# A nanobody on a bacterial four helix bundle protein

The starting design is a nanobody that lies across the helices of its target, a bacterial four helix bundle protein, touching it with all three binding loops, CDR1, CDR2 and CDR3.

Target sequence: MRNFQQLLIWQISHELNLTIYKISSSFPKEEIFGLTAQIRRAATSIPTNIAEGSGRNSDAEMKRFLIISTGSCSEVEYQLILSKDLAYITPAQFLELSEQVTTIRRMIHSFISRLG

Starting design: EVQLVESGGGLVQPGGSLRLSCAASGFTVSDLSTGWFRQAPGQEREFVALISRSGRRIDYSDSAKGRFTISRDNAKNTVYLQMNSLKPEDTGVYFCAASFSSLGSFIPDFRQYWGQGTQVTVSS

Predicted starting complex, target first:
């Protein structure tokens, strides 16, 4: 069992999630129950599963939840592509956010590789 | 448990050189942007140098350009600041800092991690 608030992977994933909420607040209102809700749910899933895995008693269970977090990273990556292609975010925002998600996924994989 | 530990400070005469080291633990140095800030007594902490996560973007303050070089050794998980042609106005506590931000500034969109600082004194 780990204190998830002390984990770097949780801290940066939580902060990405806050950024996603901020940026998606400017999406067209017709997306409130569409892309806005979908990207927020996927982005929230990343730190949520890190926290869930941290509450478990074994490294095997921690790894299982971290793998779910990496899947959510891929989901956000797609939704960022869609957001850019619909012109809901700028190309500069897309490049920055996509690099952030990719880096987080790589760091989660590195954390997994250090588990037994 | 991100930690940054600076070393290499000291007393040096004007025109001299020092190399500061920032040993990082709890993260791989290429996962965060890292940089150096300094604070003279009674002054605000000011930006000196930054190296991005990829290592391809490096920024310096106007006062550091041409005299200071930031670099990174991934094998030692350490960031360096080579300081040449030191002047009395370079005197201060030098802090290593890290952030997930990739923009080269430590804008408060992301948590900032700070070391305890190392004293650099340049006296004539």

Numbering runs sequentially along each chain, not by an antibody scheme. In CDR3, Phe100 nestles among the target's Ile12, Gln100, Thr103 and Ile104, and Ser102 hydrogen bonds to target Glu96. Further along that loop, Phe110, Arg111 and Tyr113 cover a strip formed by target Leu8, Gln11 and Glu15. The binder's Val2 and Phe27 also meet that leucine, while its Asp31 and Arg53 form salt bridges with target Arg106 and Glu99, respectively.

All structures and binding changes here are a model's predictions for each variant, not measurements.

## The edges of the interface

Up, down or flat: where does predicted binding go after Gly26Ile and Ser30Gln?

Result: Far down. In CDR1, Gly26 only grazes target Leu8 and Ser30 has no regular partner, yet the mutant cannot be placed reliably. The contacts do not explain this, though the loop may need glycine's flexibility.

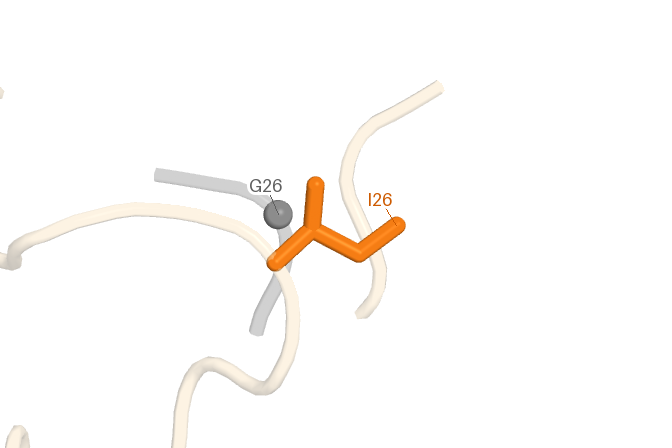
Gly26Ile overlaid on the earlier pose, with the old side chain gray and the new orange; target residues, blue in close-ups, are too distant to appear. Each close-up shows one of several predicted models, with close polar atoms joined by dashes; the text follows the consensus of the predictions, so the two can differ.

Will the target be bound less tightly in the model after Ser54Asp and Ile107Asp?

Result: No, it is predicted to be bound more tightly, and both mutations are carried forward. Neither position, in CDR2 and CDR3 respectively, touches the target consistently before or after, so the contacts leave the gain unexplained.

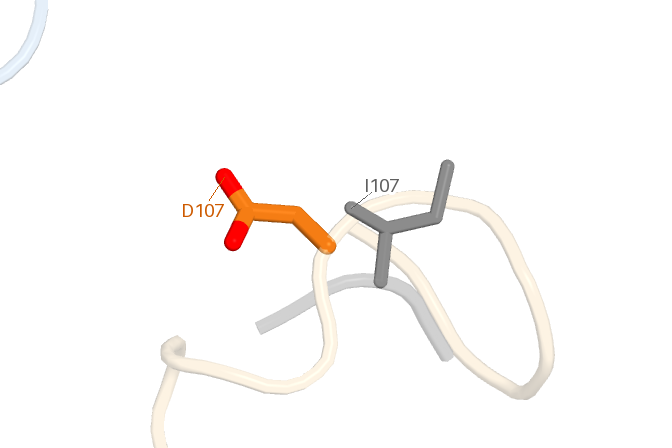
Ile107Asp, with no target residue near enough to draw.

## The aromatic contacts and the flanking salt bridges

Assume Arg53Tyr and Tyr113Phe are introduced. Is binding predicted to drop?

Result: Yes, it is predicted to drop steeply. In the best design so far, Arg53 pairs with both Glu96 and Glu99 of the target, and Tyr113 hydrogen bonds to target Gln11. The charge and the hydroxyl go together, and no convincing complex remains.

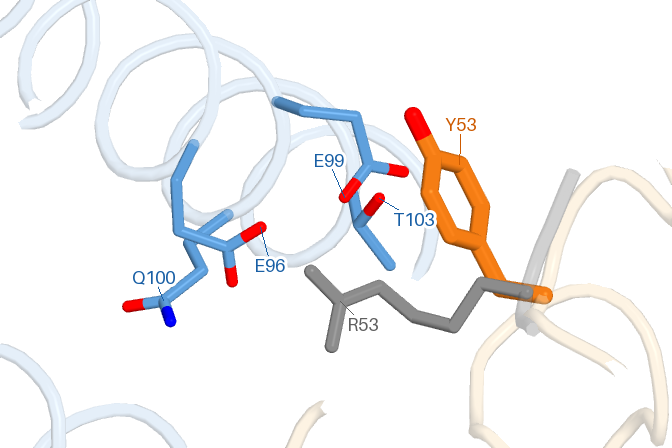
Arg53Tyr overlaid on the earlier pose, beside target Glu96 and Glu99.

Are Phe100Trp and Arg111Lys tolerated without loss of predicted affinity?

Result: No, much of it is lost, and the binder's position becomes uncertain. Tryptophan may be too bulky for the site by target Ile12 and Ile104. Lysine keeps the charge of Arg111 but may not reproduce its fit against target Gln11.

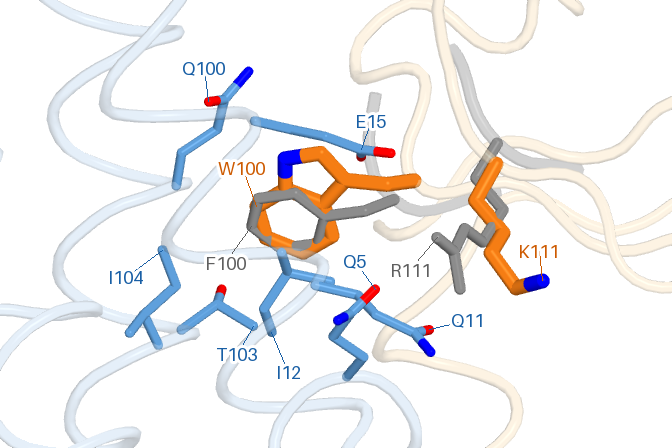
Phe100Trp and Arg111Lys, with target Gln11, Ile12, Glu15 and Ile104.

Does modelled binding go up, go down or stay flat with Phe100Ser alone?

Result: Down, by a wide margin. The phenyl ring lies against target Ile12, Gln100, Thr103 and Ile104, linking distant stretches of the target chain. Small, polar serine probably cannot cover this largely nonpolar patch, and the binder finds no dependable placement.

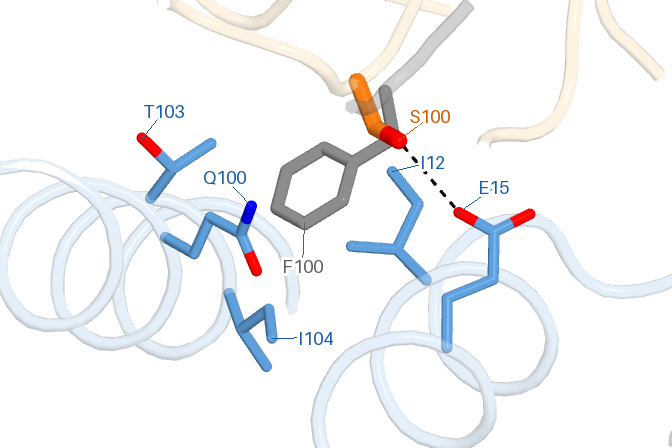
Phe100Ser among target Ile12, Gln100, Thr103 and Ile104.

Should we expect a looser hold on the target after Tyr113Phe alone?

Result: Yes, the predicted hold is far looser, with no clear docking arrangement. Tyr113 rests against target Leu8 and Gln11 and hydrogen bonds to the latter. Phenylalanine keeps the ring and lacks only the hydroxyl, which suggests that the hydrogen bond matters greatly.

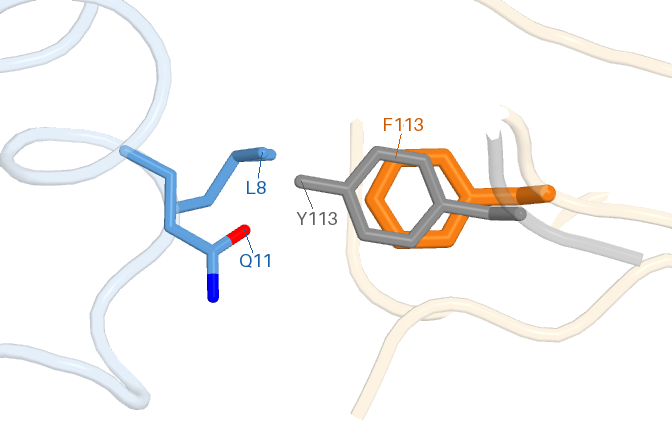
Tyr113Phe beside target Leu8 and Gln11.

Suppose the design takes Phe100Leu and Ser101Arg. Is binding predicted to fall?

Result: Yes, a large fall is predicted, and no trustworthy complex emerges. Leucine is hydrophobic but offers target Ile12 and Ile104 no broad, flat ring. Arginine adds bulk and charge where Ser101 has no lasting contact, so either mutation could be responsible.

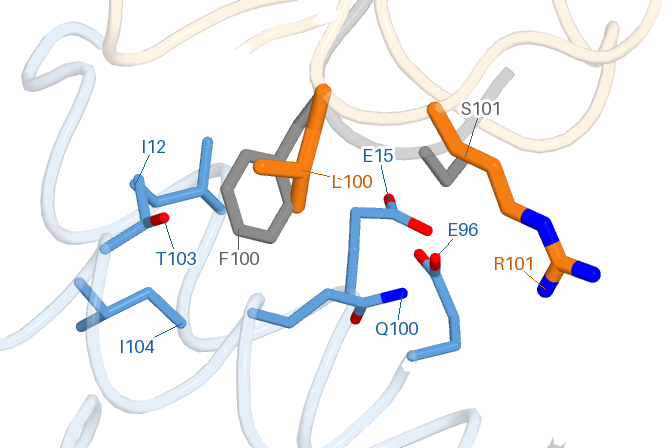
Phe100Leu and Ser101Arg, with target Ile12, Glu15, Glu96 and Ile104.

Can the binder accept Asp31Leu and Arg111Gln with its computed affinity intact?

Result: No, computed affinity falls sharply and the docking is unresolved. Leucine might still lie against target Met107, as Asp31 does, but cannot form the salt bridge to target Arg106. Glutamine meanwhile shortens and neutralizes the side chain resting on target Gln11.

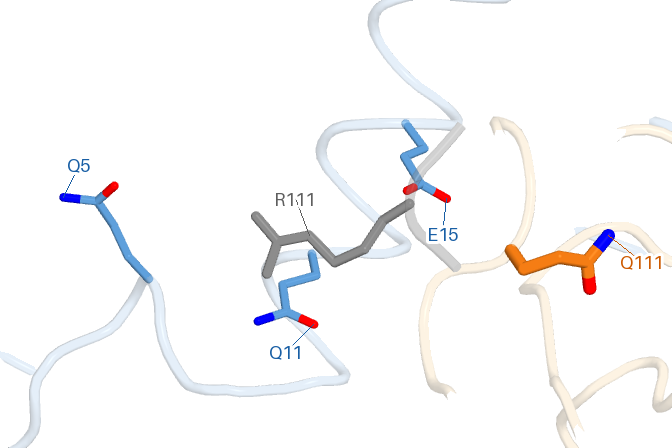
Arg111Gln overlaid on the earlier pose, near target Gln11 and Glu15.

Up, down or flat: what is predicted for binding after Asp31Glu and Tyr113Arg?

Result: Far down, with no settled placement. Glutamate preserves the charge facing target Arg106 but reaches further, and arginine removes the ring from target Leu8 and Gln11. Since Tyr113 is sensitive even to losing its hydroxyl, we cannot conclude that Glu31 is harmful.

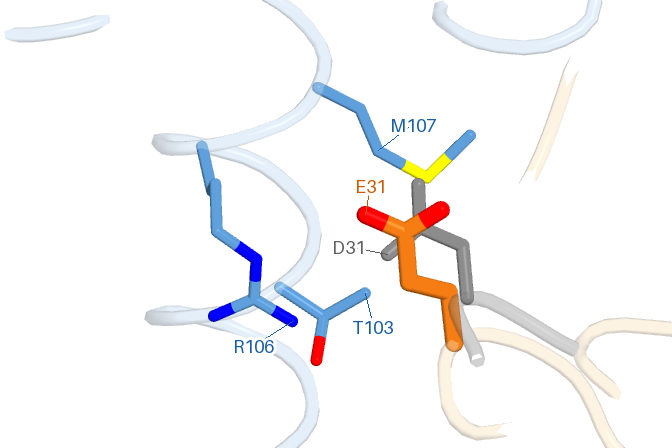
Asp31Glu beside target Thr103, Arg106 and Met107.

Will the modelled grip weaken after Ser101Phe and Arg111Tyr?

Result: Yes, it is predicted to weaken greatly. Arg111 leans on target Gln11 and makes a backbone hydrogen bond to target Glu15, while Ser101 has no regular partner. Two new rings may distort this part of CDR3, but the mutant's structure is too uncertain to tell.

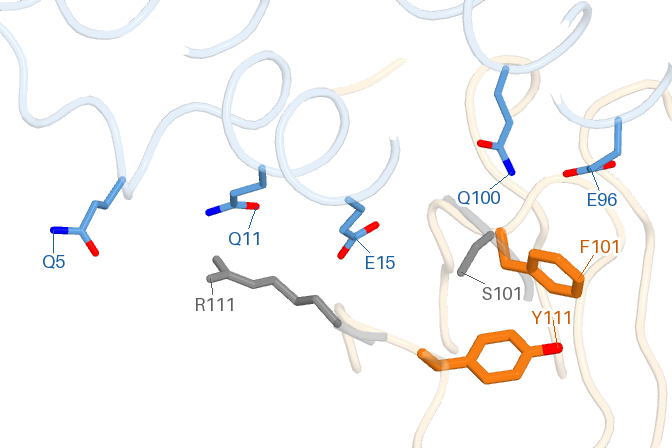
Ser101Phe and Arg111Tyr overlaid on the earlier pose, with target Gln11, Glu15 and Glu96.

Assume Arg53Tyr is introduced by itself. Is binding predicted to drop?

Result: Yes, the predicted drop is large even with Tyr113 intact. Neutral tyrosine cannot replace the salt bridges to target Glu96 and Glu99, and the binder no longer docks convincingly. This acidic patch appears to need a positive partner.

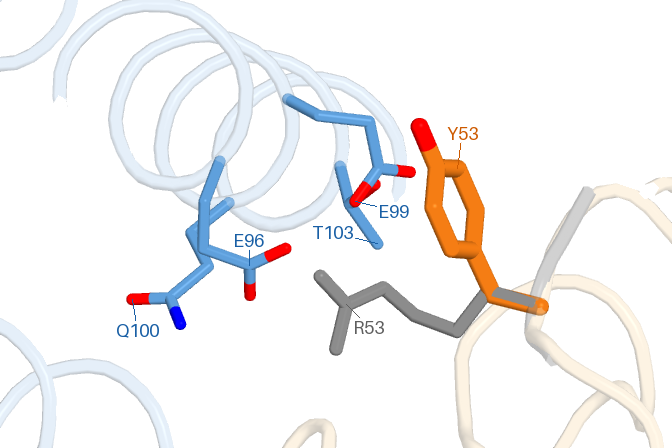
Arg53Tyr overlaid on the earlier pose, with target Glu96, Glu99, Gln100 and Thr103.

## Around target Glu15 and along CDR1

Is Phe110Asn tolerated without loss of predicted affinity?

Result: Yes, predicted affinity even improves, making this the best design so far. Both the old and the new CDR3 side chain lie against target Glu15, with no added hydrogen bond. A smaller residue may simply fit better than a ring beside that charged group.

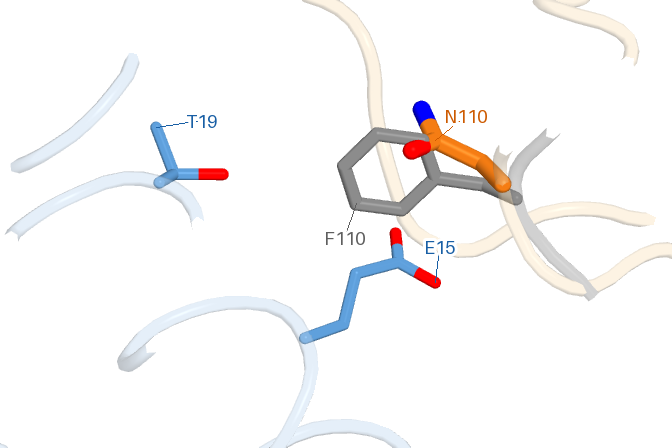
Phe110Asn beside target Glu15 and Thr19.

Is computed binding up, down or flat after Asp31Gly and Ser102Arg?

Result: Down heavily, leaving the binder without a reliable position. Glycine has no side chain to pair with target Arg106 or cover target Met107. Ser102 has no persistent contact in the best design so far, but a bulky arginine there may also contribute.

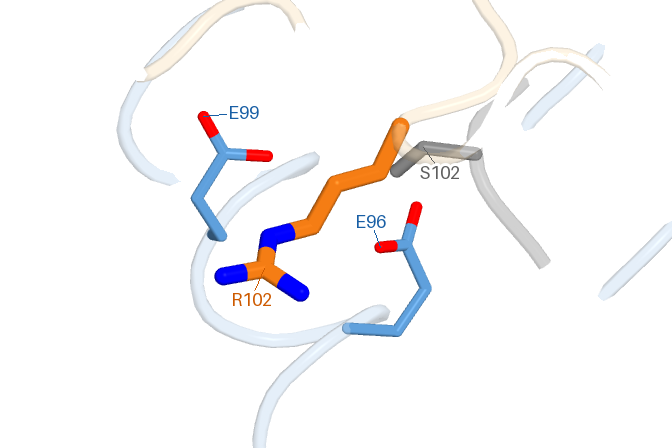
Ser102Arg overlaid on the earlier pose, near target Glu96 and Glu99.

Is the target expected to be held less tightly after Phe27Tyr and Arg111His?

Result: Yes, far less tightly in the prediction, which yields no clear complex. Phe27 now only brushes target Leu8, whereas Arg111 engages target Gln11 and Glu15. Histidine's shorter reach is a plausible cause, though the added hydroxyl in CDR1 cannot be excluded.

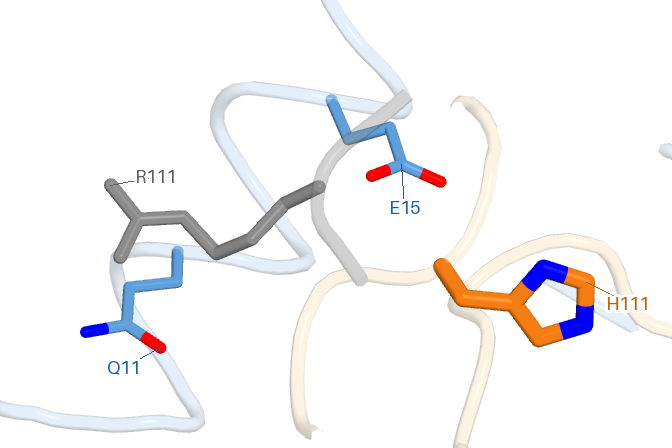
Arg111His overlaid on the earlier pose, beside target Gln11 and Glu15.

Suppose CDR1 receives Phe27Trp and Asp31Tyr. Is binding predicted to decline?

Result: Yes, a severe decline is predicted, and the new contacts cannot be read reliably. Both side chains grow, one near target Leu8 and one by target Met107, which may crowd the loop. Target Arg106 also loses its acidic partner.

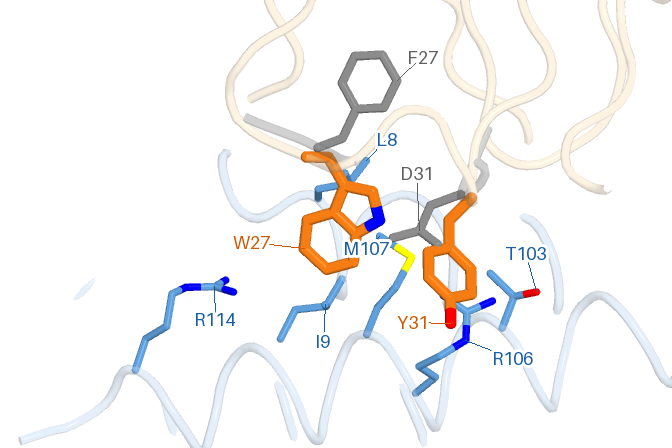
Phe27Trp and Asp31Tyr overlaid on the earlier pose, with target Leu8, Arg106 and Met107.

Does modelled affinity survive Leu32Ile and Asn110His undiminished?

Result: No, much of it goes, along with any definite placement. Leu32 in CDR1 scarcely reaches target Ile12, but isoleucine branches nearer the backbone and could reshape the loop. Histidine puts a ring back where Asn110 meets target Glu15, perhaps crowding it.

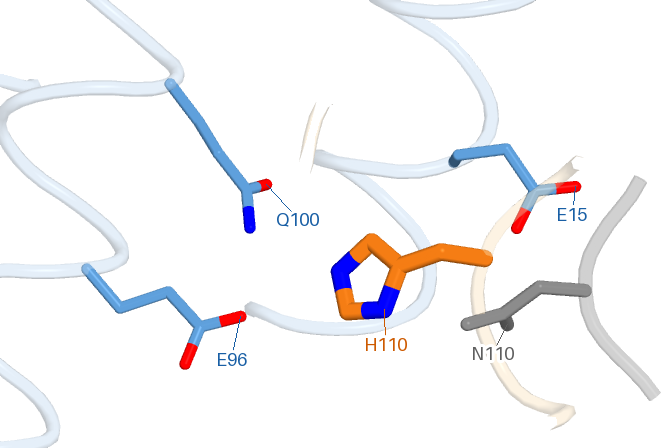
Asn110His, with target Glu15, Glu96 and Gln100.

## CDR3 along the helix from target Gln11 to Lys22

Up, down or flat: how does predicted binding respond to Asp109Ser and Asn110Val?

Result: Up, and both mutations join the best design so far. Asp109 has no stable contact, whereas Ser109 lightly touches target Glu15 and Leu18; Val110 only skims the glutamate that Asn110 rests on. Removing a negative charge near target Glu15 may ease repulsion, and valine is compact, but neither mutation is tested alone.

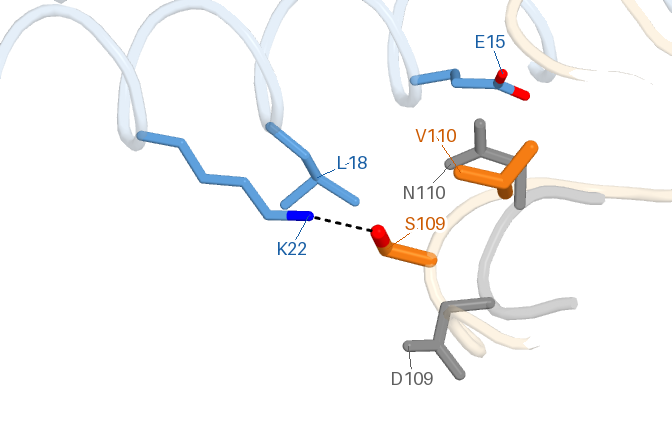
Asp109Ser and Asn110Val near target Glu15, Leu18 and Lys22, with the old binder overlaid on the new pose.

Will the target be bound less tightly in the model after Ser101Tyr and Arg111Leu?

Result: Yes, predicted binding is far weaker. In the best design so far, Ser101 hydrogen bonds to target Glu15 through both backbone and side chain, and Arg111 engages target Gln11 and Glu15. The mutant docks differently, with Tyr101 against target Gln6 and Leu7 and Leu111 lacking a regular partner. Disrupting the bonds around Glu15 may be what displaces it.

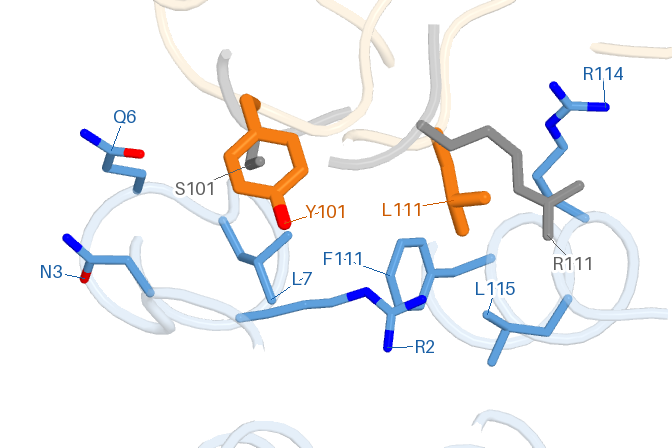
Ser101Tyr and Arg111Leu, with target Gln6 and Leu7 and the old binder overlaid on the new pose.

Assume Asp107Gln is introduced. Is binding predicted to drop?

Result: Yes, it is predicted to drop a long way. Binder Asp107, which has no consistent contact when first introduced, forms a salt bridge with target Lys22 in the best design so far. Neutral glutamine keeps no such contact, suggesting that the charge is what counts here.

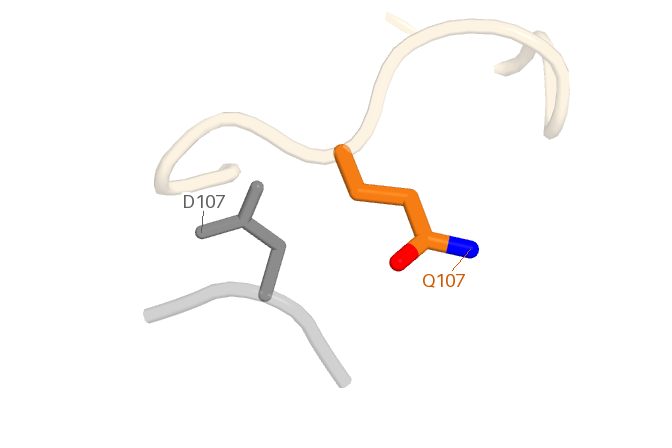
Asp107Gln, with the old binder overlaid on the new pose and no target residue close enough to draw.

## The whole interface

The best design overall carries Ser54Asp, Ile107Asp, Asp109Ser and Phe110Val, and is predicted to bind far better than the start, with a confidently modelled interface.

Final design: EVQLVESGGGLVQPGGSLRLSCAASGFTVSDLSTGWFRQAPGQEREFVALISRDGRRIDYSDSAKGRFTISRDNAKNTVYLQMNSLKPEDTGVYFCAASFSSLGSFDPSVRQYWGQGTQVTVSS

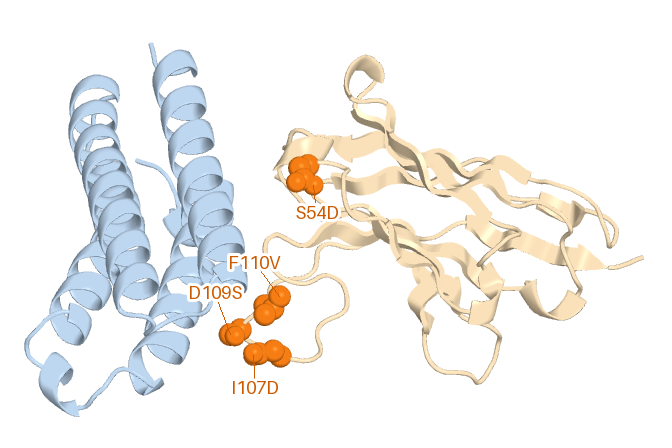
The final complex, with the target pale blue, the binder pale orange and side chains that differ from the start as orange spheres.

What, then, does this target want from a binder? The predictions favor phenylalanine at binder position 100, against target Ile12 and Ile104, and tyrosine at 113, covering target Leu8 and hydrogen bonding to target Gln11. Around these they favor complementary charges: Arg53 for target Glu96 and Glu99, and Asp107 for target Lys22. Single mutations support all four choices.

The predictions also favor keeping Asp31 opposite target Arg106, Ser101 at target Glu15, and Arg111 along target Gln11, although these positions change only in paired mutations. Near target Glu15, compact neutral residues at binder positions 109 and 110 fare best. The changes to avoid are those that neutralize a salt bridge, replace the Phe100 ring, strip the Tyr113 hydroxyl or bring bulky rings into the CDR3 positions around target Glu15.